Q: The target is bacterial 50S ribosomal protein L30: MAQQQHKYFEVKLVRSGLGRQQSQRKTLEGLGLTRVGRVRYFKDTPPIRGMLYKVGYLLQVTARAGEKPPSARDKARPRRGDR

The starting minibinder is: DEETTRLLFGRLLDALANSPDSFDRLSILIEETDDNTLTITAEIGRRNKENEDEEEDDESYLSRVKRVTVTVDKKDITDEFIERIAKKAVRLLQ

A: All structures here are computed, and each change in binding reflects a prediction of the variant's interface rather than a measurement.

Q: What does D14W do? In the binder's first helix, D14 forms a salt bridge with target R49 and a hydrogen bond with target Y53.

A: Predicted affinity falls, so the start remains the working design. The variant has no reliable pose, but losing the charge that pairs with R49 may hurt.

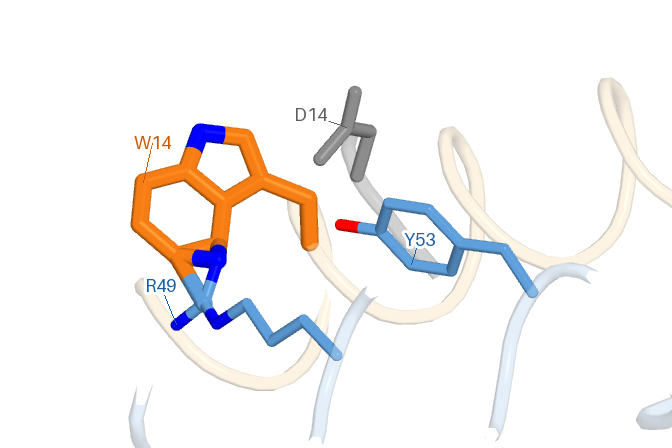
D14W is shown by target R49 and Y53, with the old side chain gray, the new one orange and target residues blue. Throughout, dashed lines are the polar contacts of just the one model drawn; the description keeps to bonds found in a majority of the models.

Q: What about L29M, where the binder's first strand rests against target Q60?

A: Predicted affinity holds steady, and L29 stays. Methionine's placement is uncertain, though one hydrophobic side chain plausibly stands in for another.

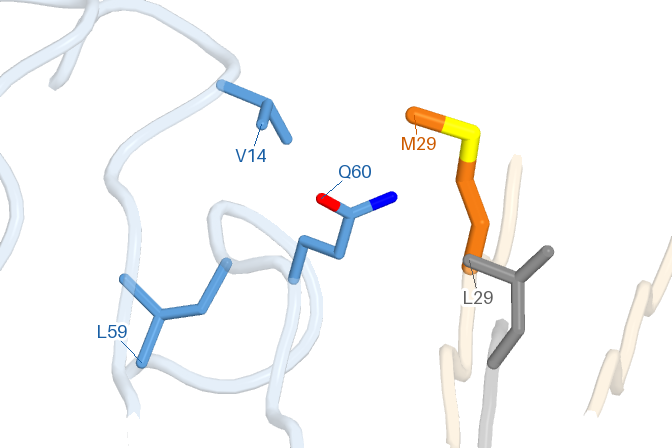
L29M is shown with target V14, L59 and Q60.

Q: And L29M together with R25V? Binder R25 lies against target T62, near the like charge of target R64.

A: This pair lowers predicted affinity, and its contacts are unclear. Since L29M alone is neutral, suspicion falls on the short, branched valine.

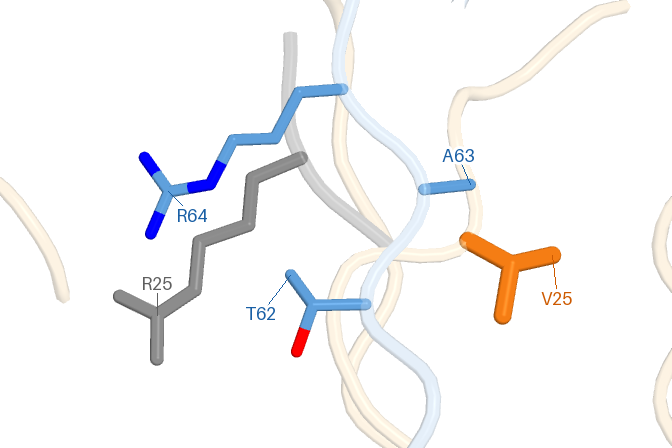
R25V is laid onto the earlier pose beside target T62, A63 and R64.

Q: Suppose R25L comes with F9R? Binder F9 nestles among target L52, Y53, G56 and V61.

A: Predicted affinity drops. No dependable pose emerges, but a charge probably suits that largely nonpolar patch poorly. R25L could also contribute.

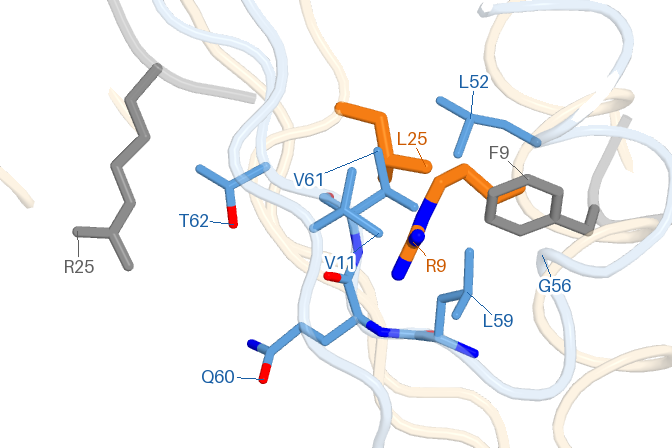
F9R and R25L are laid onto the earlier pose near target L52, G56, V61 and T62.

Q: How about D14V with F23P? Binder F23, in a loop, only grazes target A63 and A65.

A: The variant loses predicted affinity and cannot be placed reliably. Valine cannot make aspartate's polar contacts, though proline may also constrain the loop.

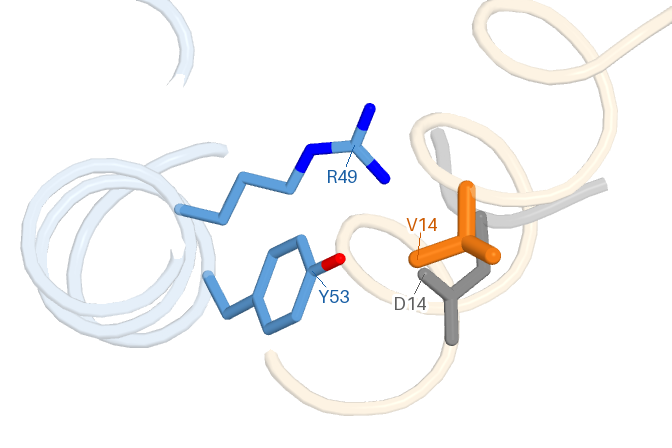
D14V is shown with target R49 and Y53.

Q: What happens with F9V and E32Q? Binder E32 just brushes target R15.

A: There is a fall in predicted affinity. The geometry is uncertain, but valine may be too small to cover the patch under the phenylalanine ring.

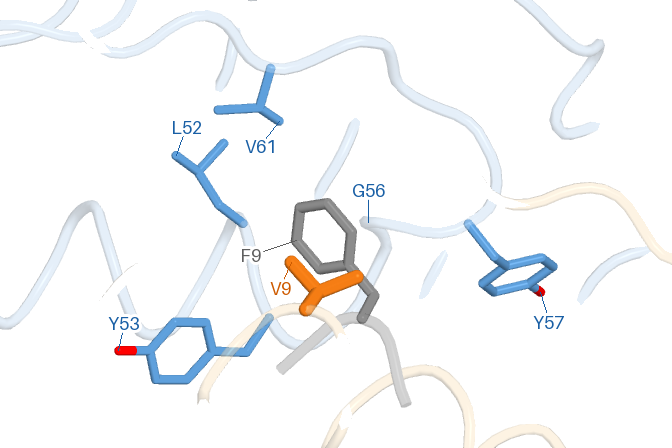
F9V is shown among target L52, Y53, G56, Y57 and V61.

Q: And I28P with E31L? Binder I28 pairs backbone to backbone with target V61, while E31 hardly reaches target R15.

A: Predicted affinity is about the same, and neither is kept. Proline usually disrupts strand pairing, and without a trustworthy pose this tolerance is unexplained.

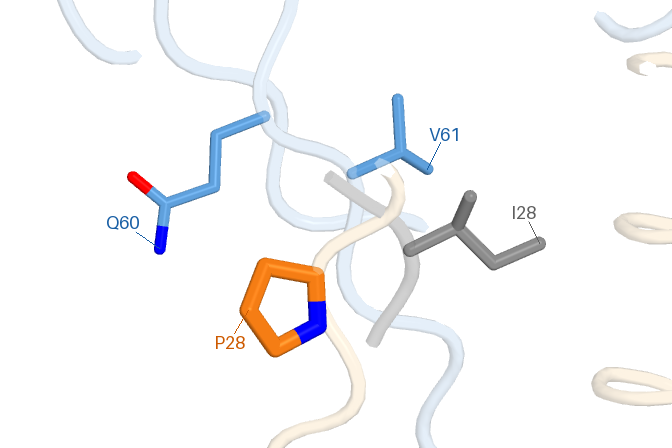
I28P is shown with target Q60 and V61.

Q: What if F9V accompanies E2R? Binder E2 hydrogen-bonds to target Q24 and Y57.

A: Predicted affinity falls, with no clear pose. Every variant replacing binder F9 has lost ground, suggesting the ring matters, though the charge reversal may hurt too.

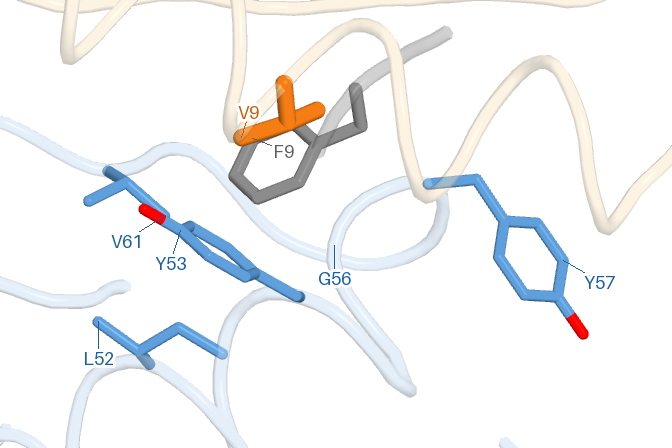
F9V is shown beside target L52, Y53, G56, Y57 and V61.

Q: What does R25Y do alone, next to target T62 and R64?

A: It leaves predicted affinity essentially unchanged and is not kept. Tyrosine still lies against T62, so repulsion between the arginines apparently costs little.

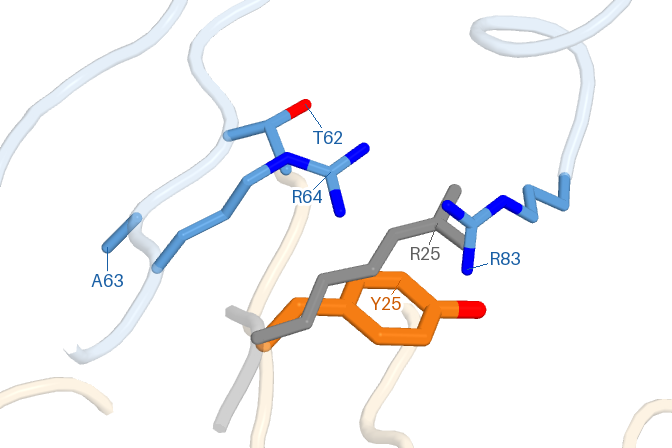
R25Y is shown with target T62, A63, R64 and R83.

Q: And R25Y plus D14M, replacing the partner of target R49 and Y53?

A: Predicted affinity goes down. The pose is unresolved, but R25Y alone is neutral, which points to the loss of aspartate's polar contacts.

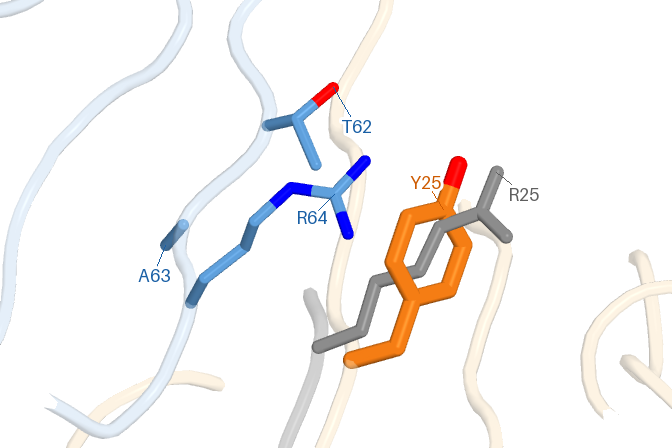
R25Y is shown beside target T62, A63 and R64.

Q: What about S27N and I28L? Binder S27 touches and hydrogen-bonds to target T62, beside I28's backbone link to target V61.

A: Predicted affinity barely moves, so the start is still the working design. Both bonds survive, and binder L26 settles against target A63. These mild substitutions seem to preserve the strand pairing.

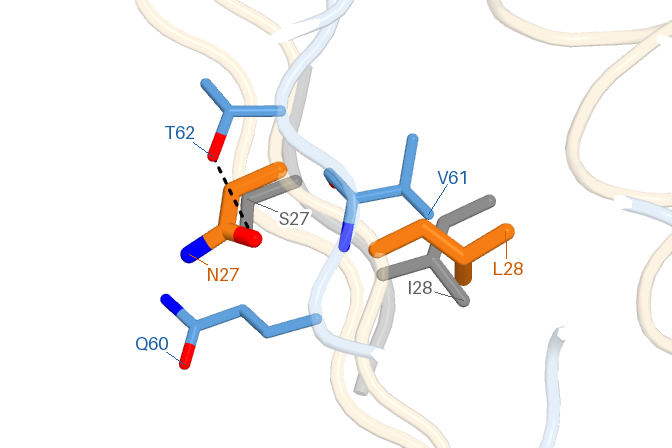
S27N and I28L are shown with target Q60, V61 and T62.

Q: How does F23H fare, in the loop skimming target A63 and A65?

A: Predicted affinity stays level, and F23 remains. Histidine's position is uncertain, but there may be little contact to lose.

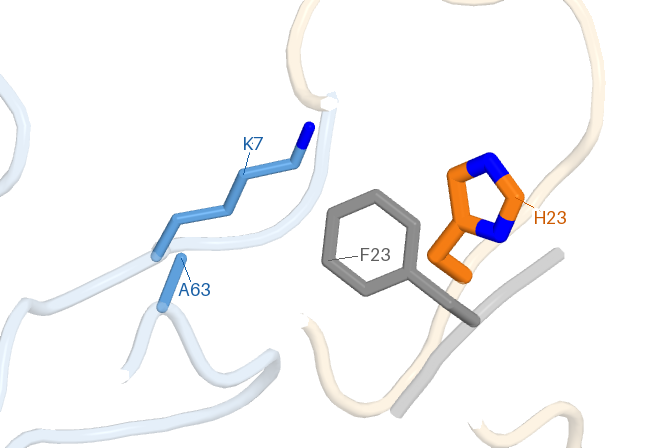
F23H is shown with target K7 and A63.

Q: And D24S with L29F? Binder D24 lightly touches target A63, R64 and A65, and L29 rests on target Q60.

A: The pair makes no real difference to predicted affinity and is set aside. S24 stays marginal, F29 meets target V14 and R15 instead, and binder L26 gains target A63. This looks like an even trade.

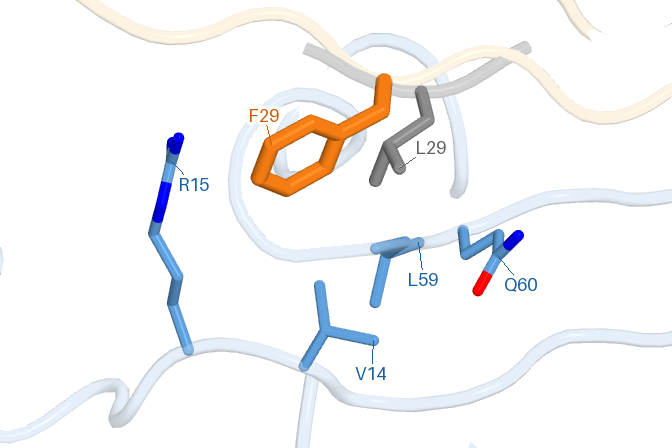
L29F is shown with target V14, R15, L59 and Q60.

Q: What about G10A with P20M? Binder G10, in the helix, scarcely meets target Y53, and loop residue P20 has no lasting target contact.

A: Predicted affinity rises sharply, and this becomes the working design. Binder A10 and D14 now pack against Y53. Binder R6 and F9 shift from Y53 to target Y57, with F9 also leaving target L52. Alanine plausibly fills a gap and steadies the helix. M20 finds no steady partner, but its contribution cannot be excluded.

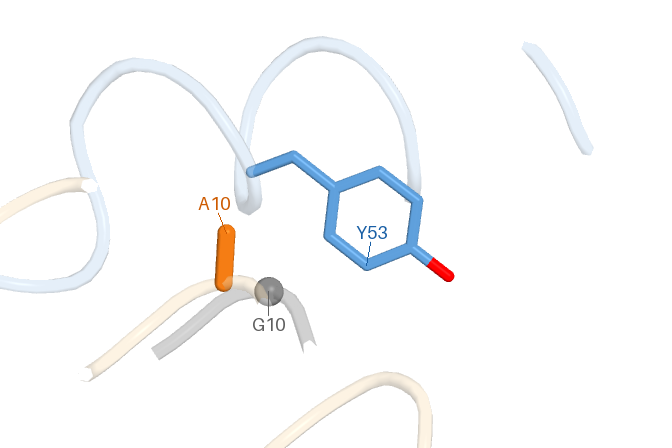
G10A is shown with target Y53.

Q: From there, what do E2A and E31Q do? Binder E2 now leans on and hydrogen-bonds to target Y57, while E31 grazes target R15.

A: Predicted affinity falls steeply, so both are dropped. Neither new residue holds a target contact, although binder D14 regains its salt bridge to target R49, and A17 its backbone hydrogen bond to target K7. Losing the grip on Y57 is the likelier cause, though it is not isolated.

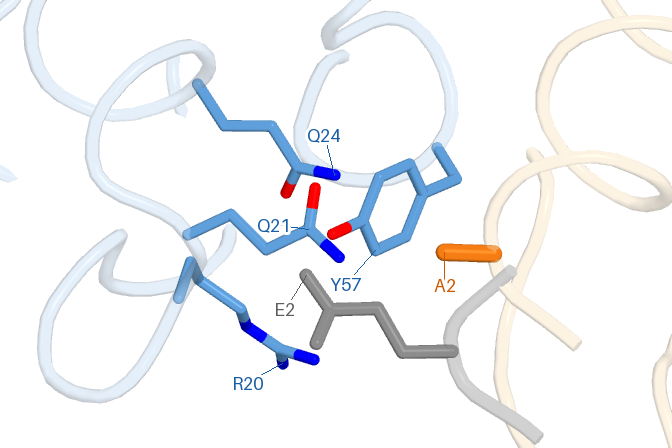
E2A is shown with target R20, Q21, Q24 and Y57.

Q: And E2D alone, at that same contact with target Y57?

A: Predicted affinity rises, and D2 joins the working design. It stays against Y57, exchanging the hydrogen bond for a salt bridge with target R20, while binder A17 recovers its bond to target K7. The shorter acid seems to position its charge better.

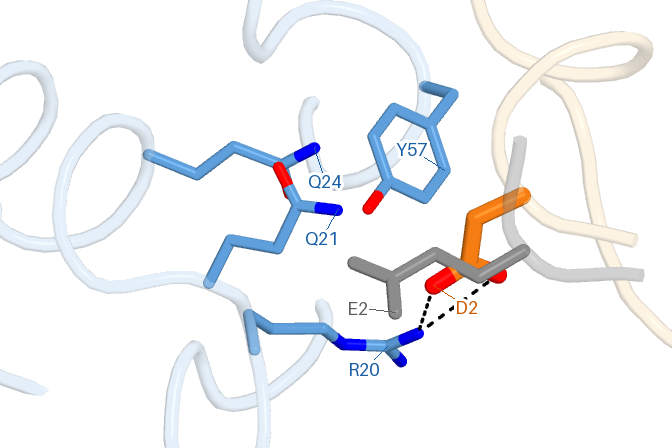
E2D is shown with target R20, Q21, Q24 and Y57.

Q: What about E32R? Binder E32 now lies against target R15.

A: A large fall in predicted affinity follows, so E32 stays. The new arginine hardly touches R15, probably because like charges repel. Binder F9 also slips from target Y57 back to L52 and Y53, and binder L13 loses L52.

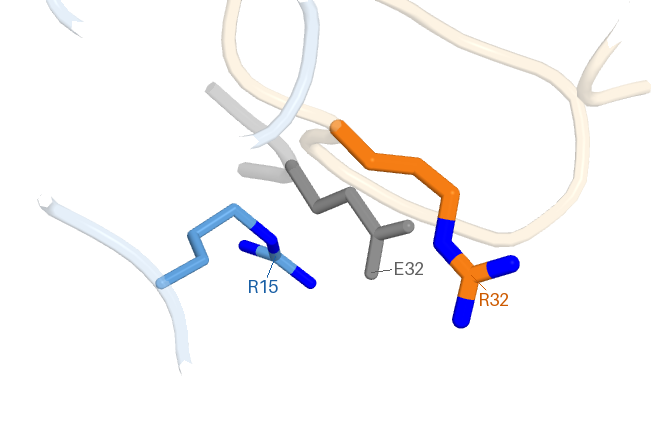
E32R is shown with target R15.

Q: How about R6Q with A17L? Binder R6 rests on target K54 and Y57, and A17 has that backbone bond to target K7.

A: Together they raise predicted affinity, and both enter the working design. Q6 keeps both contacts and adds a hydrogen bond to target Q24. L17 trades its bond for packing against target F9 and R49, while binder L13 loses target L52 and N18 loses its bond to R49. Less positive charge near K54 and more hydrophobic contact could each help.

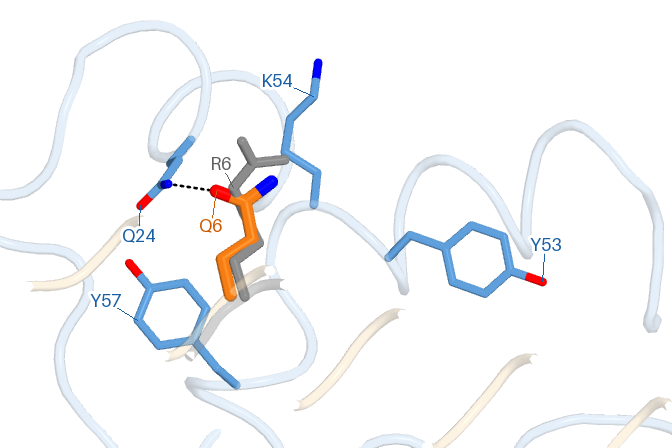
R6Q is shown with target Q24, Y53, K54 and Y57.

Q: And M20A with F23V? Binder M20 still lacks a steady partner, while F23 now sits against target K7 and A63.

A: Predicted affinity falls, and neither is kept. A20 only brushes K7, and V23 merely skims target A65. Lost aromatic packing is a plausible reason, though methionine may matter indirectly.

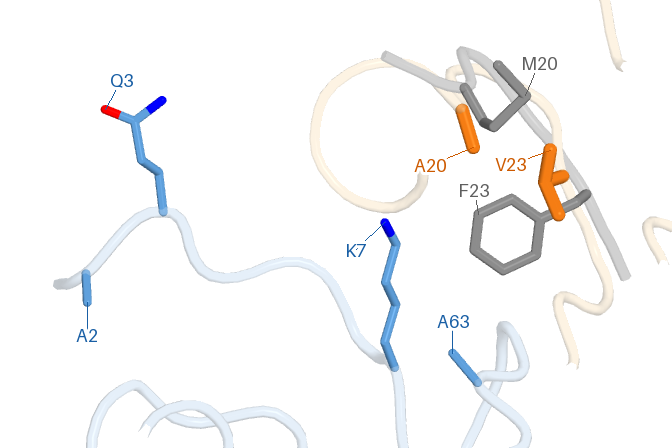
F23V and M20A are shown with target A2, Q3, K7 and A63.

Q: Which design is best overall?

A: The one carrying E2D, R6Q, G10A, A17L and P20M, whose predicted affinity is far above the start's: DDETTQLLFARLLDALLNSMDSFDRLSILIEETDDNTLTITAEIGRRNKENEDEEEDDESYLSRVKRVTVTVDKKDITDEFIERIAKKAVRLLQ

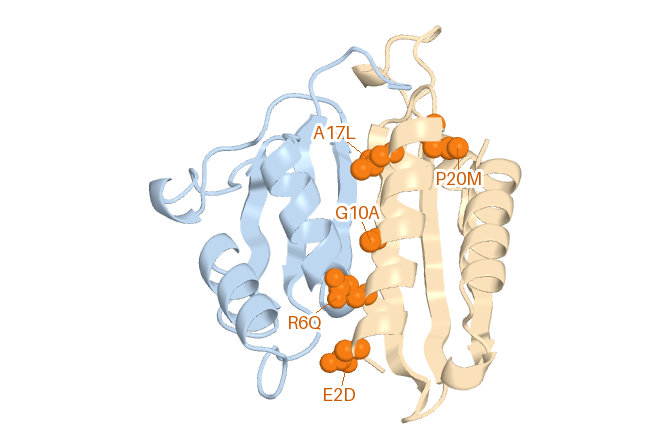
The final complex is shown with the target pale blue, the binder pale orange and side chains changed from the start as orange spheres.

Q: What does this target want from a binder?

A: The predictions favor a helix covering target Y53 and Y57, beside a strand whose residues 24, 26 and 28 pair with the backbone of target A65, A63 and V61. They favor acids facing the target's arginines, with binder D2 at R20 and E32 at R15. Along the binder's helix, they favor aromatic F9 and the hydrogen-bonding D14. Small A10, neutral polar Q6 and hydrophobic L17 also appear useful, as does F23 in the loop, though the evidence for these and F9 comes from paired substitutions.

Binder positions 27 to 29 appear tolerant, at least in the starting design. The predictions disfavor a positive charge at 32 and the loss of aspartate at 14, and more tentatively removing the acid at 2, placing valine at 25, or giving up the rings at 9 and 23.